The target is a bacterial type II toxin-antitoxin system toxin of the RelE/ParE family.

Target sequence: MRKLMTKHFVKWDSKQKIPIDDLETALEEVGSGIYEANLGGHIYKKRIRFAGQGKSGSGRTIVCYKKGSRIIFIHGFSKNEKSNLSPKELFVFKELAKILLSFSESEIDIAVQNGDLKEVAT

Starting nanobody, numbered sequentially along its chain: EVQLVESGGGLVQPGGSLTLSCAASGFRLPFEFAAWYRQAPGKKRELVAGIILSGGTAYMDSVKGRFTISRDNAKNSVYLQMNSLRAEDTAVYYCAALAGFEIFTIYWGQGTLVTVSS

In silico complex, binder last:
């Protein structure tokens, strides 16, 4: 299963600095049915807990996932932001998930090469 | 102000072809995702085809092999070539774009009507 993140998520994570192993573990957990909420339309709320920055940290995220396909971090919430999505936001994430999950493997390879997506890998 | 203007809709017989166009203006950055959606009477708006900046495309199953989405970045335009049209393709077609990584906003066009009828 390919583990990816959007350019938008990478920008968010540049401020969070979540260890790559914790990002990978979070995606494996979603793939195993461990997440905070299934929002429908192949999107999930996932909390990432990490330590080692002087305090315990957590990141609240949105993941798109389809079994037998790929799993992608698509959004991260700021500390003061509600993690509940409005109907408009939920619609946007569901439509984005349809697009991202519909790409062929070669289209994903091109997107990674071009920096539209980034692999979650050690 | 971001504006999307669709054109190319009309009445066509089953088996016919149409090309839809969407001209975008007011974007500060190239749109990263663009798509065509359609809404048939009494149904929810549904994704038909999507395209990303690098040229990657995705289609709903019922239109694969018949529809082709493309983009012309120099003209900031998106196209939908529709071939082998069927009565079930009758809908208002909307152009949509997600600008940058402000993914909470989809910009919509006004829609263009496609009618497939004998």
């Amino acid at each position: 299963m390919r583990k990816l993140m959007t350019k938008h998520f990478v920008k968010w994570d540049s401020k969070q600095k979540i260890p790559i192993d914790d990002l990978e573990t979070a995606l494996e957990e979603v793939g195993s049915g461990i997440y905070e909420a299934n929002l429908g339309g192949h999107i999930y709320k996932k909390r990432i807990r990490f330590a080692g920055q002087g305090k315990s940290g957590s990141g609240r995220t949105i993941v798109c996932y389809k079994k037998g396909s790929r799993i992608i971090f698509i959004h991260g919430f700021s500390k003061n932001e509600k993690s509940n999505l409005s109907p408009k936001e939920l619609f946007v994430f569901k439509e984005l998930a349809k697009i991202l999950l519909s790409f062929s493997e070669s289209e994903i390879d091109i997107a990674v090469q071009n920096g539209d997506l980034k692999e979650v890998a050690t | 102000e971001v504006q999307l203007v669709e054109s190319g809709g009309g009445l066509v017989q089953p088996g016919g072809s149409l090309t839809l166009s969407c001209a975008a203006s007011g974007f500060r950055l190239p749109f990263e995702f663009a798509a065509w959606y359609r809404q048939a009477p009494g149904k929810k708006r549904e994704l038909v085809a999507g395209i990303i900046l690098s040229g990657g495309t995705a289609y709903m199953d019922s239109v694969k092999g018949r529809f082709t989405i493309s983009r012309d970045n120099a003209k900031n335009s998106v196209y939908l070539q529709m071939n082998s049209l069927r009565a079930e393709d009758t809908a208002v077609y909307y152009c949509a774009a997600l600008a940058g990584f402000e993914i909470f906003t989809i910009y919509w066009g006004q829609g263009t009507l496609v009618t497939v009828s004998s």

Every structure and outcome here is a computed prediction, with no experimental measurement behind it.

## Step 1: G56R

Q: With G56R in CDR2, is the binder predicted to hold the target more firmly?

A: No, less firmly. Gly56 only grazes the target's Phe103 and Glu107, and the arginine variant has no reliable pose. A long side chain may not fit here, or the loop may need glycine's flexibility. The starting design remains the running best.

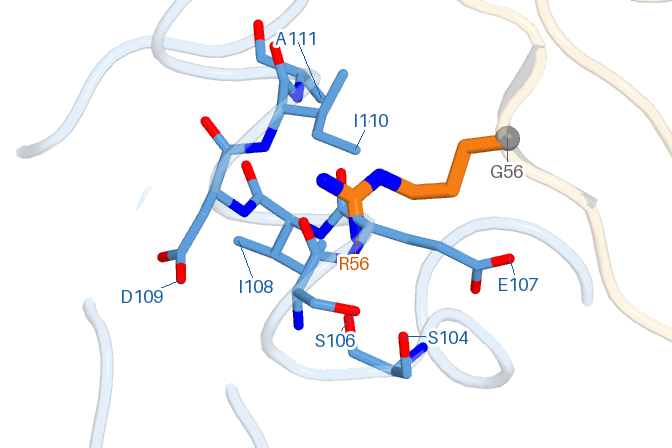
G56R overlaid on the earlier pose near target Glu107 and Ile110, with the old residue gray, the new orange and the target blue. The close-ups each come from a single predicted structure, whose polar contacts are dashed; the text counts only contacts that most of the models share.

## Step 2: F101N

Q: For predicted binding, is F101N in CDR3 an upgrade or a downgrade?

A: Neither; it is a sideways move and is not kept. Phe101 rests against target His8 and makes a backbone hydrogen bond to it, whereas asparagine hardly reaches it. The binder's Phe104 gains target His8 and Leu96 while losing Glu89, which may compensate.

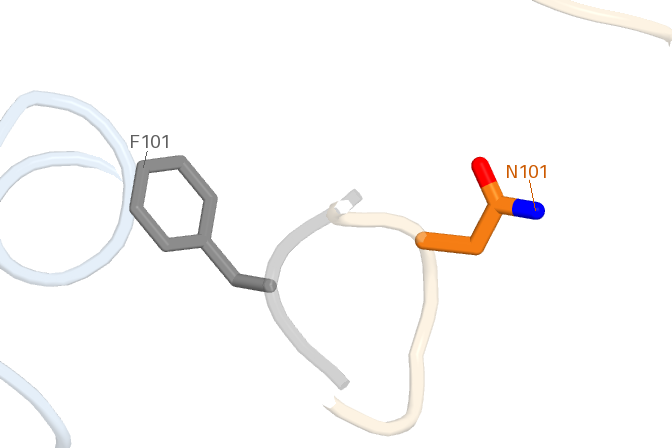
F101N, with the old binder laid onto the new pose.

## Step 3: I52Y and G56Y

Q: Would I52Y with G56Y, both in CDR2, be a step backward?

A: Yes, predicted binding worsens. Ile52 lies against target Phe103, with Gly56 nearby, and the double-tyrosine variant cannot be placed with confidence. Crowding is plausible, but either ring could be responsible. Both are dropped.

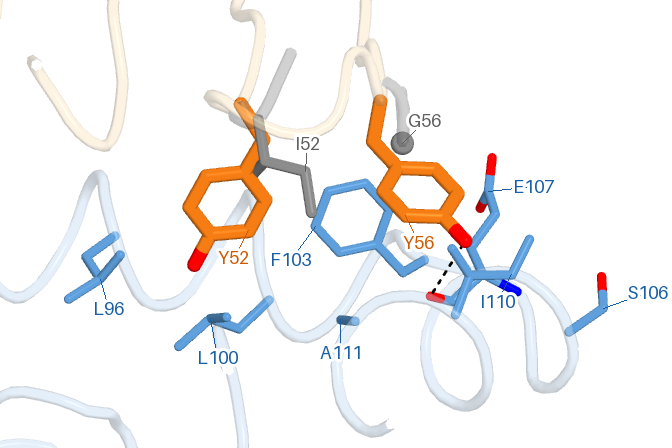
I52Y and G56Y near target Leu100, Phe103 and Glu107.

## Step 4: F101E, I103G and F104I

Q: Evaluate F101E, I103G and F104I in CDR3: better binder, worse binder, or equivalent?

A: Equivalent in the prediction, so none is kept. Glu101 only brushes target His8, and Gly103 gives up target Phe93. Ile104 retains target His75 and Phe93 but loses Glu89. A new salt bridge from binder Glu102 to target Lys15 may offset these losses.

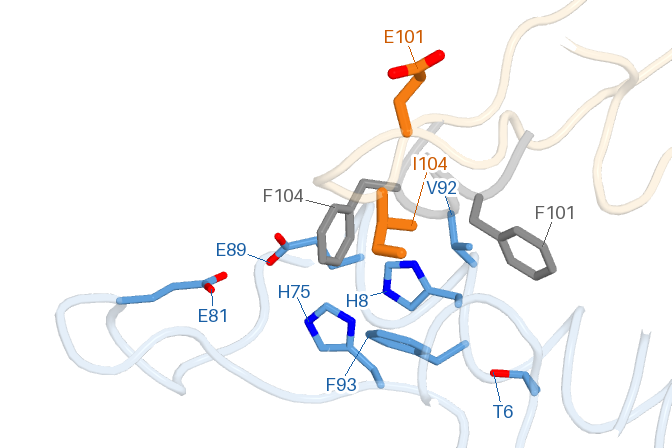
F104I and F101E with target His8, His75, Glu89 and Phe93.

## Step 5: I52L

Q: Is I52L in CDR2 expected to give a firmer hold on the target?

A: Yes, the modelled hold is firmer. Leu52 keeps isoleucine's contact with target Phe103 and also reaches Asp116. The two side chains are the same size, so branching farther from the backbone probably gives a better fit. This becomes the running best.

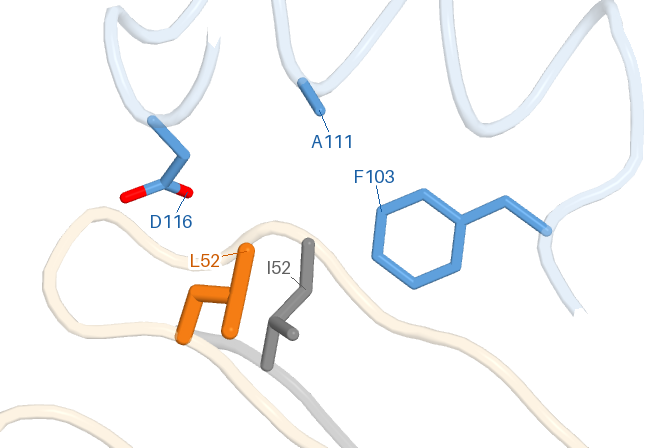
I52L beside target Phe103, Ala111 and Asp116.

## Step 6: I106E

Q: Is I106E in CDR3 an upgrade or a downgrade?

A: A large predicted downgrade, and it is discarded. Ile106 sits against Phe91, Val92 and Glu95 on a target helix, and with glutamate no dependable pose emerges. The likely cost is a negative charge pressed against hydrophobic side chains and beside another acid.

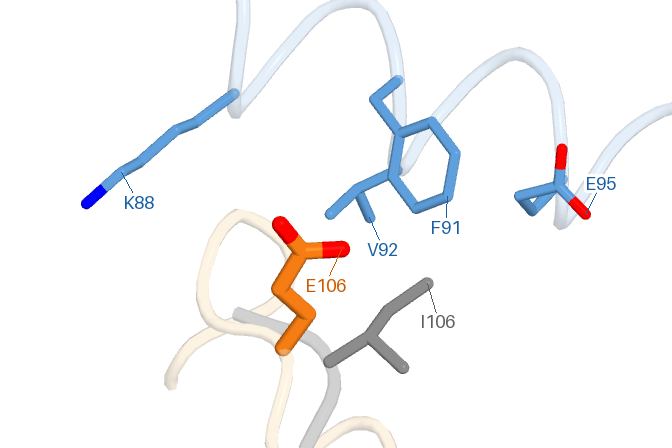
I106E with target Lys88, Phe91, Val92 and Glu95.

## Step 7: T57Y

Q: Would T57Y in CDR2 set this binder back?

A: Yes, computed binding worsens sharply. In the running best, Thr57 lightly touches target Phe103 and Glu107, while the tyrosine variant's placement is uncertain. There may be too little room for an aromatic ring, and threonine stays.

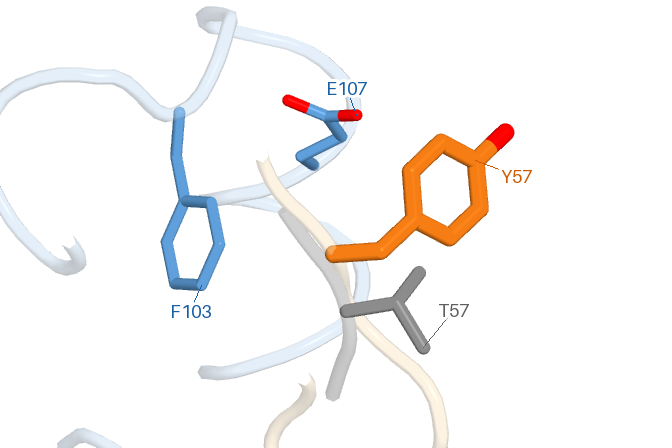
T57Y near target Phe103 and Glu107.

## Step 8: A58G

Q: Evaluate A58G in CDR2: better, worse, or equivalent?

A: A far better binder by prediction, and the new running best. Ala58 presses on target Phe103, whereas Gly58 only skims Ile99, Ser102 and Phe103. These contacts do not explain the gain. Removing the methyl group may relieve crowding or let the backbone settle differently.

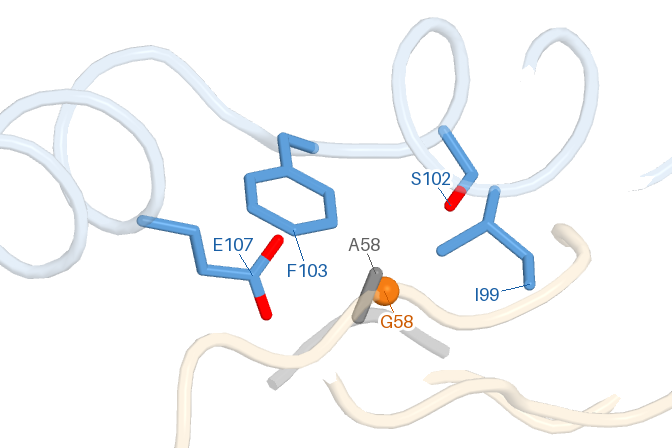
A58G with target Ile99, Ser102, Phe103 and Glu107.

## Step 9: F33L

Q: With F33L in CDR1, would the modelled binder hold on more firmly?

A: No, it is predicted to hold much less firmly. Phe33 spans the target's Val92, Leu96 and Ile99, but leucine reaches only Ile99. Binder Ser54 and Phe104 also lose contacts, although Thr57 gains a hydrogen bond to target Glu107. This hydrophobic stretch seems to need the broad ring, which is retained.

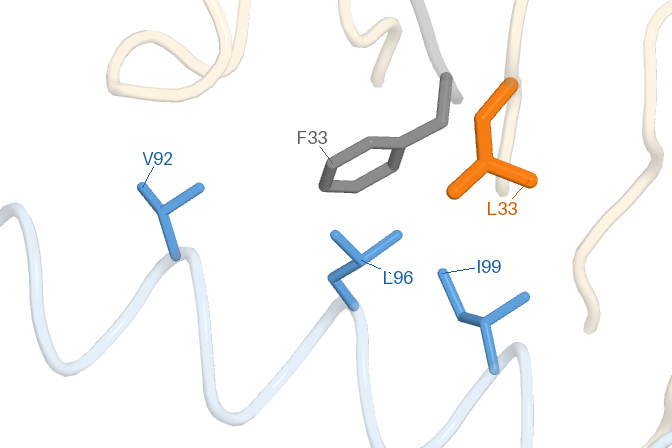
F33L against target Val92, Leu96 and Ile99.

## Step 10: G58E and F104M

Q: Is G58E in CDR2 with F104M in CDR3 an upgrade or a downgrade?

A: A steep downgrade in predicted binding, so neither is kept. Gly58 lies close to target Ile99, Ser102 and Phe103, while Phe104 meets target His75, Glu89, Val92 and Phe93. The variant has no trustworthy pose. Since even alanine fares worse than glycine at 58, glutamate is a reasonable suspect, but its effect is not isolated.

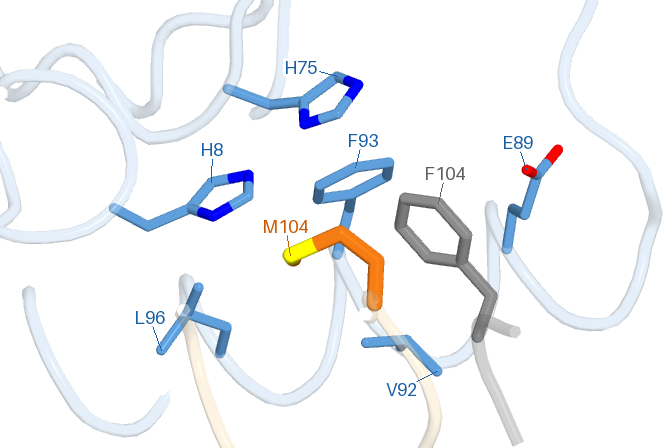
F104M among target His75, Glu89, Val92 and Phe93.

## Step 11: T57A and T105D

Q: Would T57A in CDR2 with T105D in CDR3 be a step backward?

A: No, a predicted step forward, and both join the running best. Ala57 grazes target Phe103 and Glu107 as threonine does, and neither residue at 105 makes a lasting contact. Elsewhere, binder Leu53 gains a backbone hydrogen bond to target Asp116, and binder Ile106 reaches target Lys88. The benefit may be indirect and cannot be assigned to either substitution.

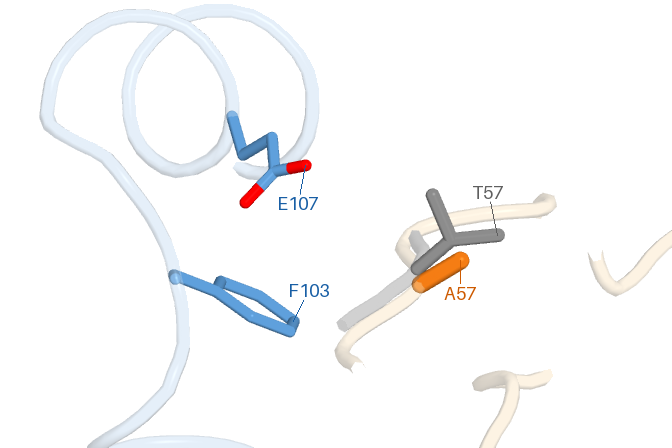
T57A beside target Phe103 and Glu107.

## Step 12: S54L and F101E

Q: Evaluate S54L in CDR2 with F101E in CDR3: better, worse, or equivalent?

A: Equivalent as computed, leaving the running best unchanged. Leu54 keeps serine's backbone hydrogen bonds to target Asn114 and Asp116 and extends its packing to Gly115 and Asp116. Glu101 gives up the ring's packing against target His8, Phe93 and Leu96. Gains and losses may cancel.

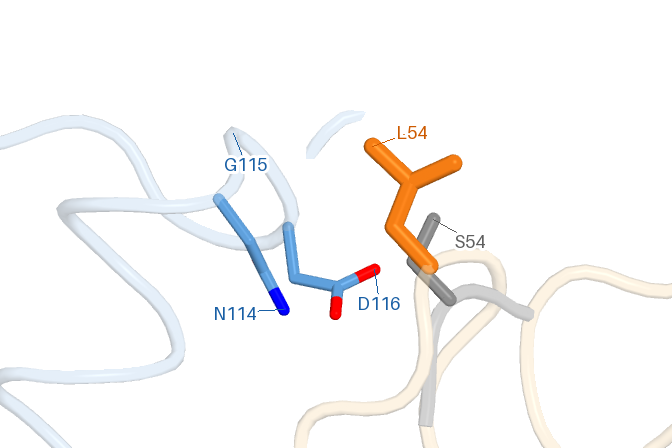
S54L with target Asn114, Gly115 and Asp116.

## Step 13: S54I, Y59F and F101S

Q: Do S54I, Y59F and F101S together tighten the predicted grip?

A: No, it stays about as firm in the model, and none is kept. Ile54 covers the target loop from Asn114 to Asp116 but loses the backbone hydrogen bond to Asn114. In CDR2, Phe59 preserves the backbone bond to target Ser102, which needs no tyrosine hydroxyl. Ser101 loses the ring's contacts and scarcely meets target His8, perhaps offsetting the added packing.

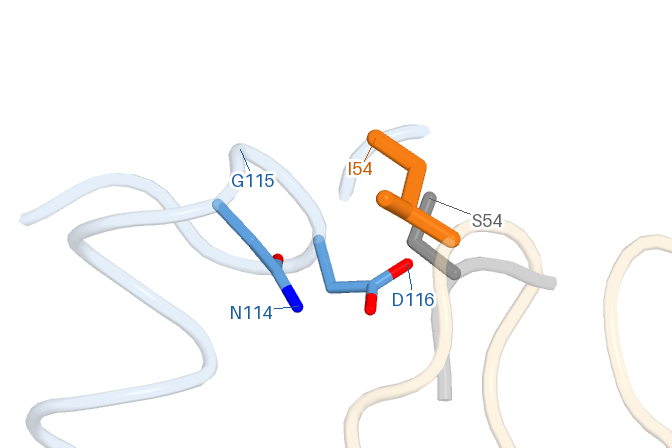
S54I beside target Asn114, Gly115 and Asp116.

## Step 14: L29T and F33V

Q: Is the CDR1 pair L29T and F33V an upgrade or a downgrade?

A: A predicted downgrade, and it is dropped. Position 29 has no stable target contact before or after. Val33 keeps target Leu96 but loses Ile99, which phenylalanine reaches. This agrees with F33L in suggesting that smaller side chains cover the helix poorly, though L29T may contribute.

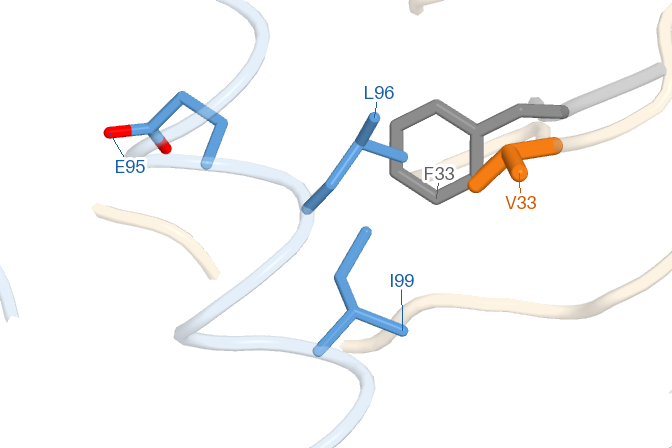
F33V facing target Glu95, Leu96 and Ile99.

## Step 15: S54L, L98I and F104I

Q: Would S54L in CDR2, with L98I and F104I in CDR3, move the binder backward?

A: No, predicted binding improves, and all three enter the running best. Leu54 again adds packing against target Gly115 and Asp116, and Ile98 keeps leucine's contact with target Val92. Ile104 retains target Glu89, Val92 and Phe93 and adds Lys88. Binder Asp105 now forms a salt bridge with that lysine, and binder Phe101 reaches target Val92. CDR3 may sit more snugly, but no single substitution can be credited.

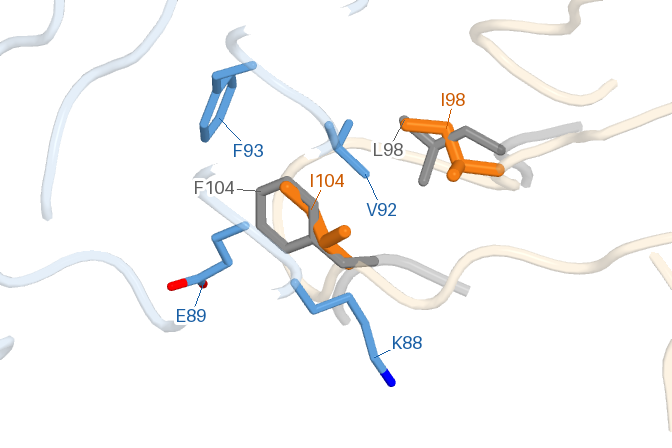
F104I and L98I with target Lys88, Glu89, Val92 and Phe93.

## Step 16: E102D

Q: Evaluate E102D in CDR3: better binder, worse binder, or equivalent?

A: Equivalent by prediction, so Glu102 stays. The shorter aspartate keeps the salt bridge to target Lys11 but no longer leans on His8, suggesting that this packing adds little.

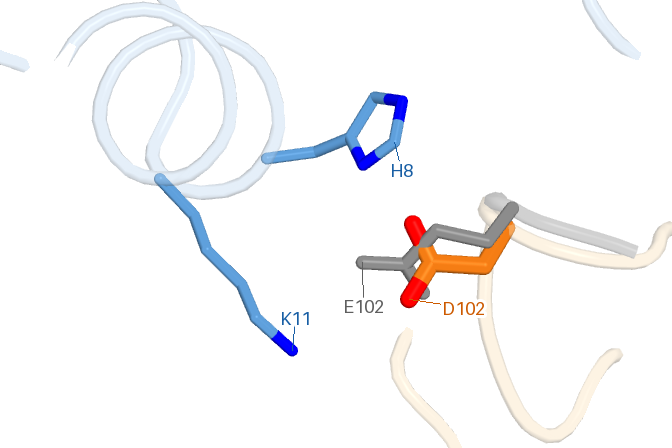
E102D near target His8 and Lys11.

## Step 17: L54R, Y59T and I104V

Q: With L54R, Y59T and I104V, is the binder expected to hold on more firmly?

A: No, the computed hold is about the same, and none is kept. Arg54 preserves leucine's loop contacts and adds a hydrogen bond to the backbone of target Asn114. It also lies against target Lys7, bringing like charges together. Thr59 loses the backbone bond to target Ser102, Val104 loses target Phe93, and binder Leu52 loses target Phe103. The added contacts may balance these costs.

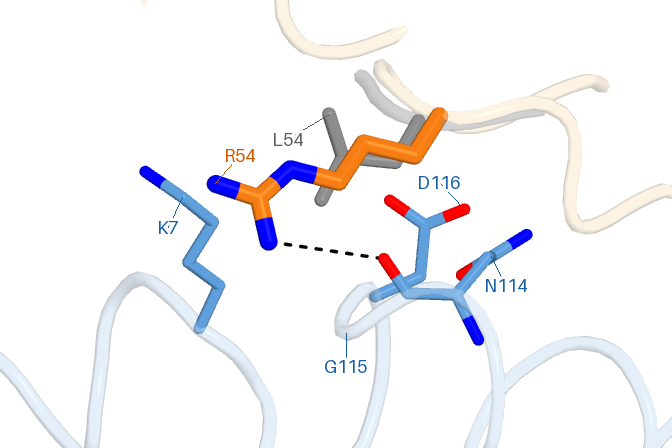
L54R with target Lys7, Asn114, Gly115 and Asp116.

## What the predictions favor

The overall best design comes from step 15 and carries I52L, S54L, T57A, A58G, L98I, F104I and T105D. It is predicted to bind far better than the start, with a confidently modelled interface.

Final sequence: EVQLVESGGGLVQPGGSLTLSCAASGFRLPFEFAAWYRQAPGKKRELVAGILLLGGAGYMDSVKGRFTISRDNAKNSVYLQMNSLRAEDTAVYYCAAIAGFEIIDIYWGQGTLVTVSS

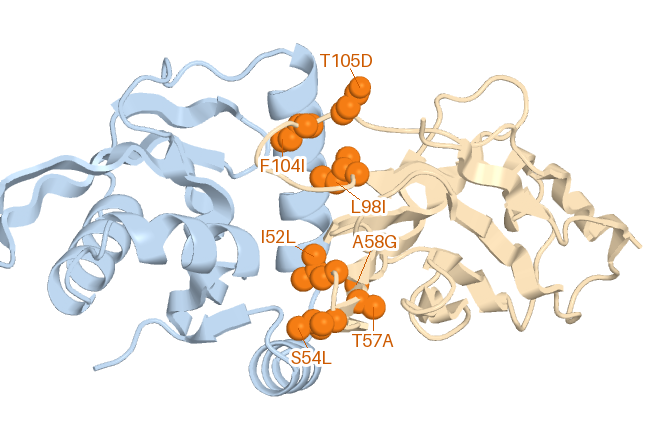
The whole final complex, with the target pale blue, the binder pale orange and side chains that differ from the start as orange spheres.

The predictions favor hydrophobic coverage of the target helix from Lys88 to Ile99. On the binder, that means a broad ring at 33 and nonpolar side chains at 98, 104 and 106. Framework residues Tyr37, Leu47 and Trp108 also meet this helix, though they are untested. Binder acids at 102 and 105 pair with target Lys11 and Lys88. Binder Phe101 makes broad contact, yet variants with polar replacements fare about as well.

In CDR2, the predictions favor leucine at 52 against target Phe103 and Asp116, glycine at 56 and 58, and a small residue at 57. The binder backbone from 53 to 56 hydrogen-bonds to target Asp116, which may explain why 54 tolerates varied side chains. The changes to avoid, by these predictions, are added bulk at binder positions 56 to 58, a smaller side chain at 33 and a negative charge at 106.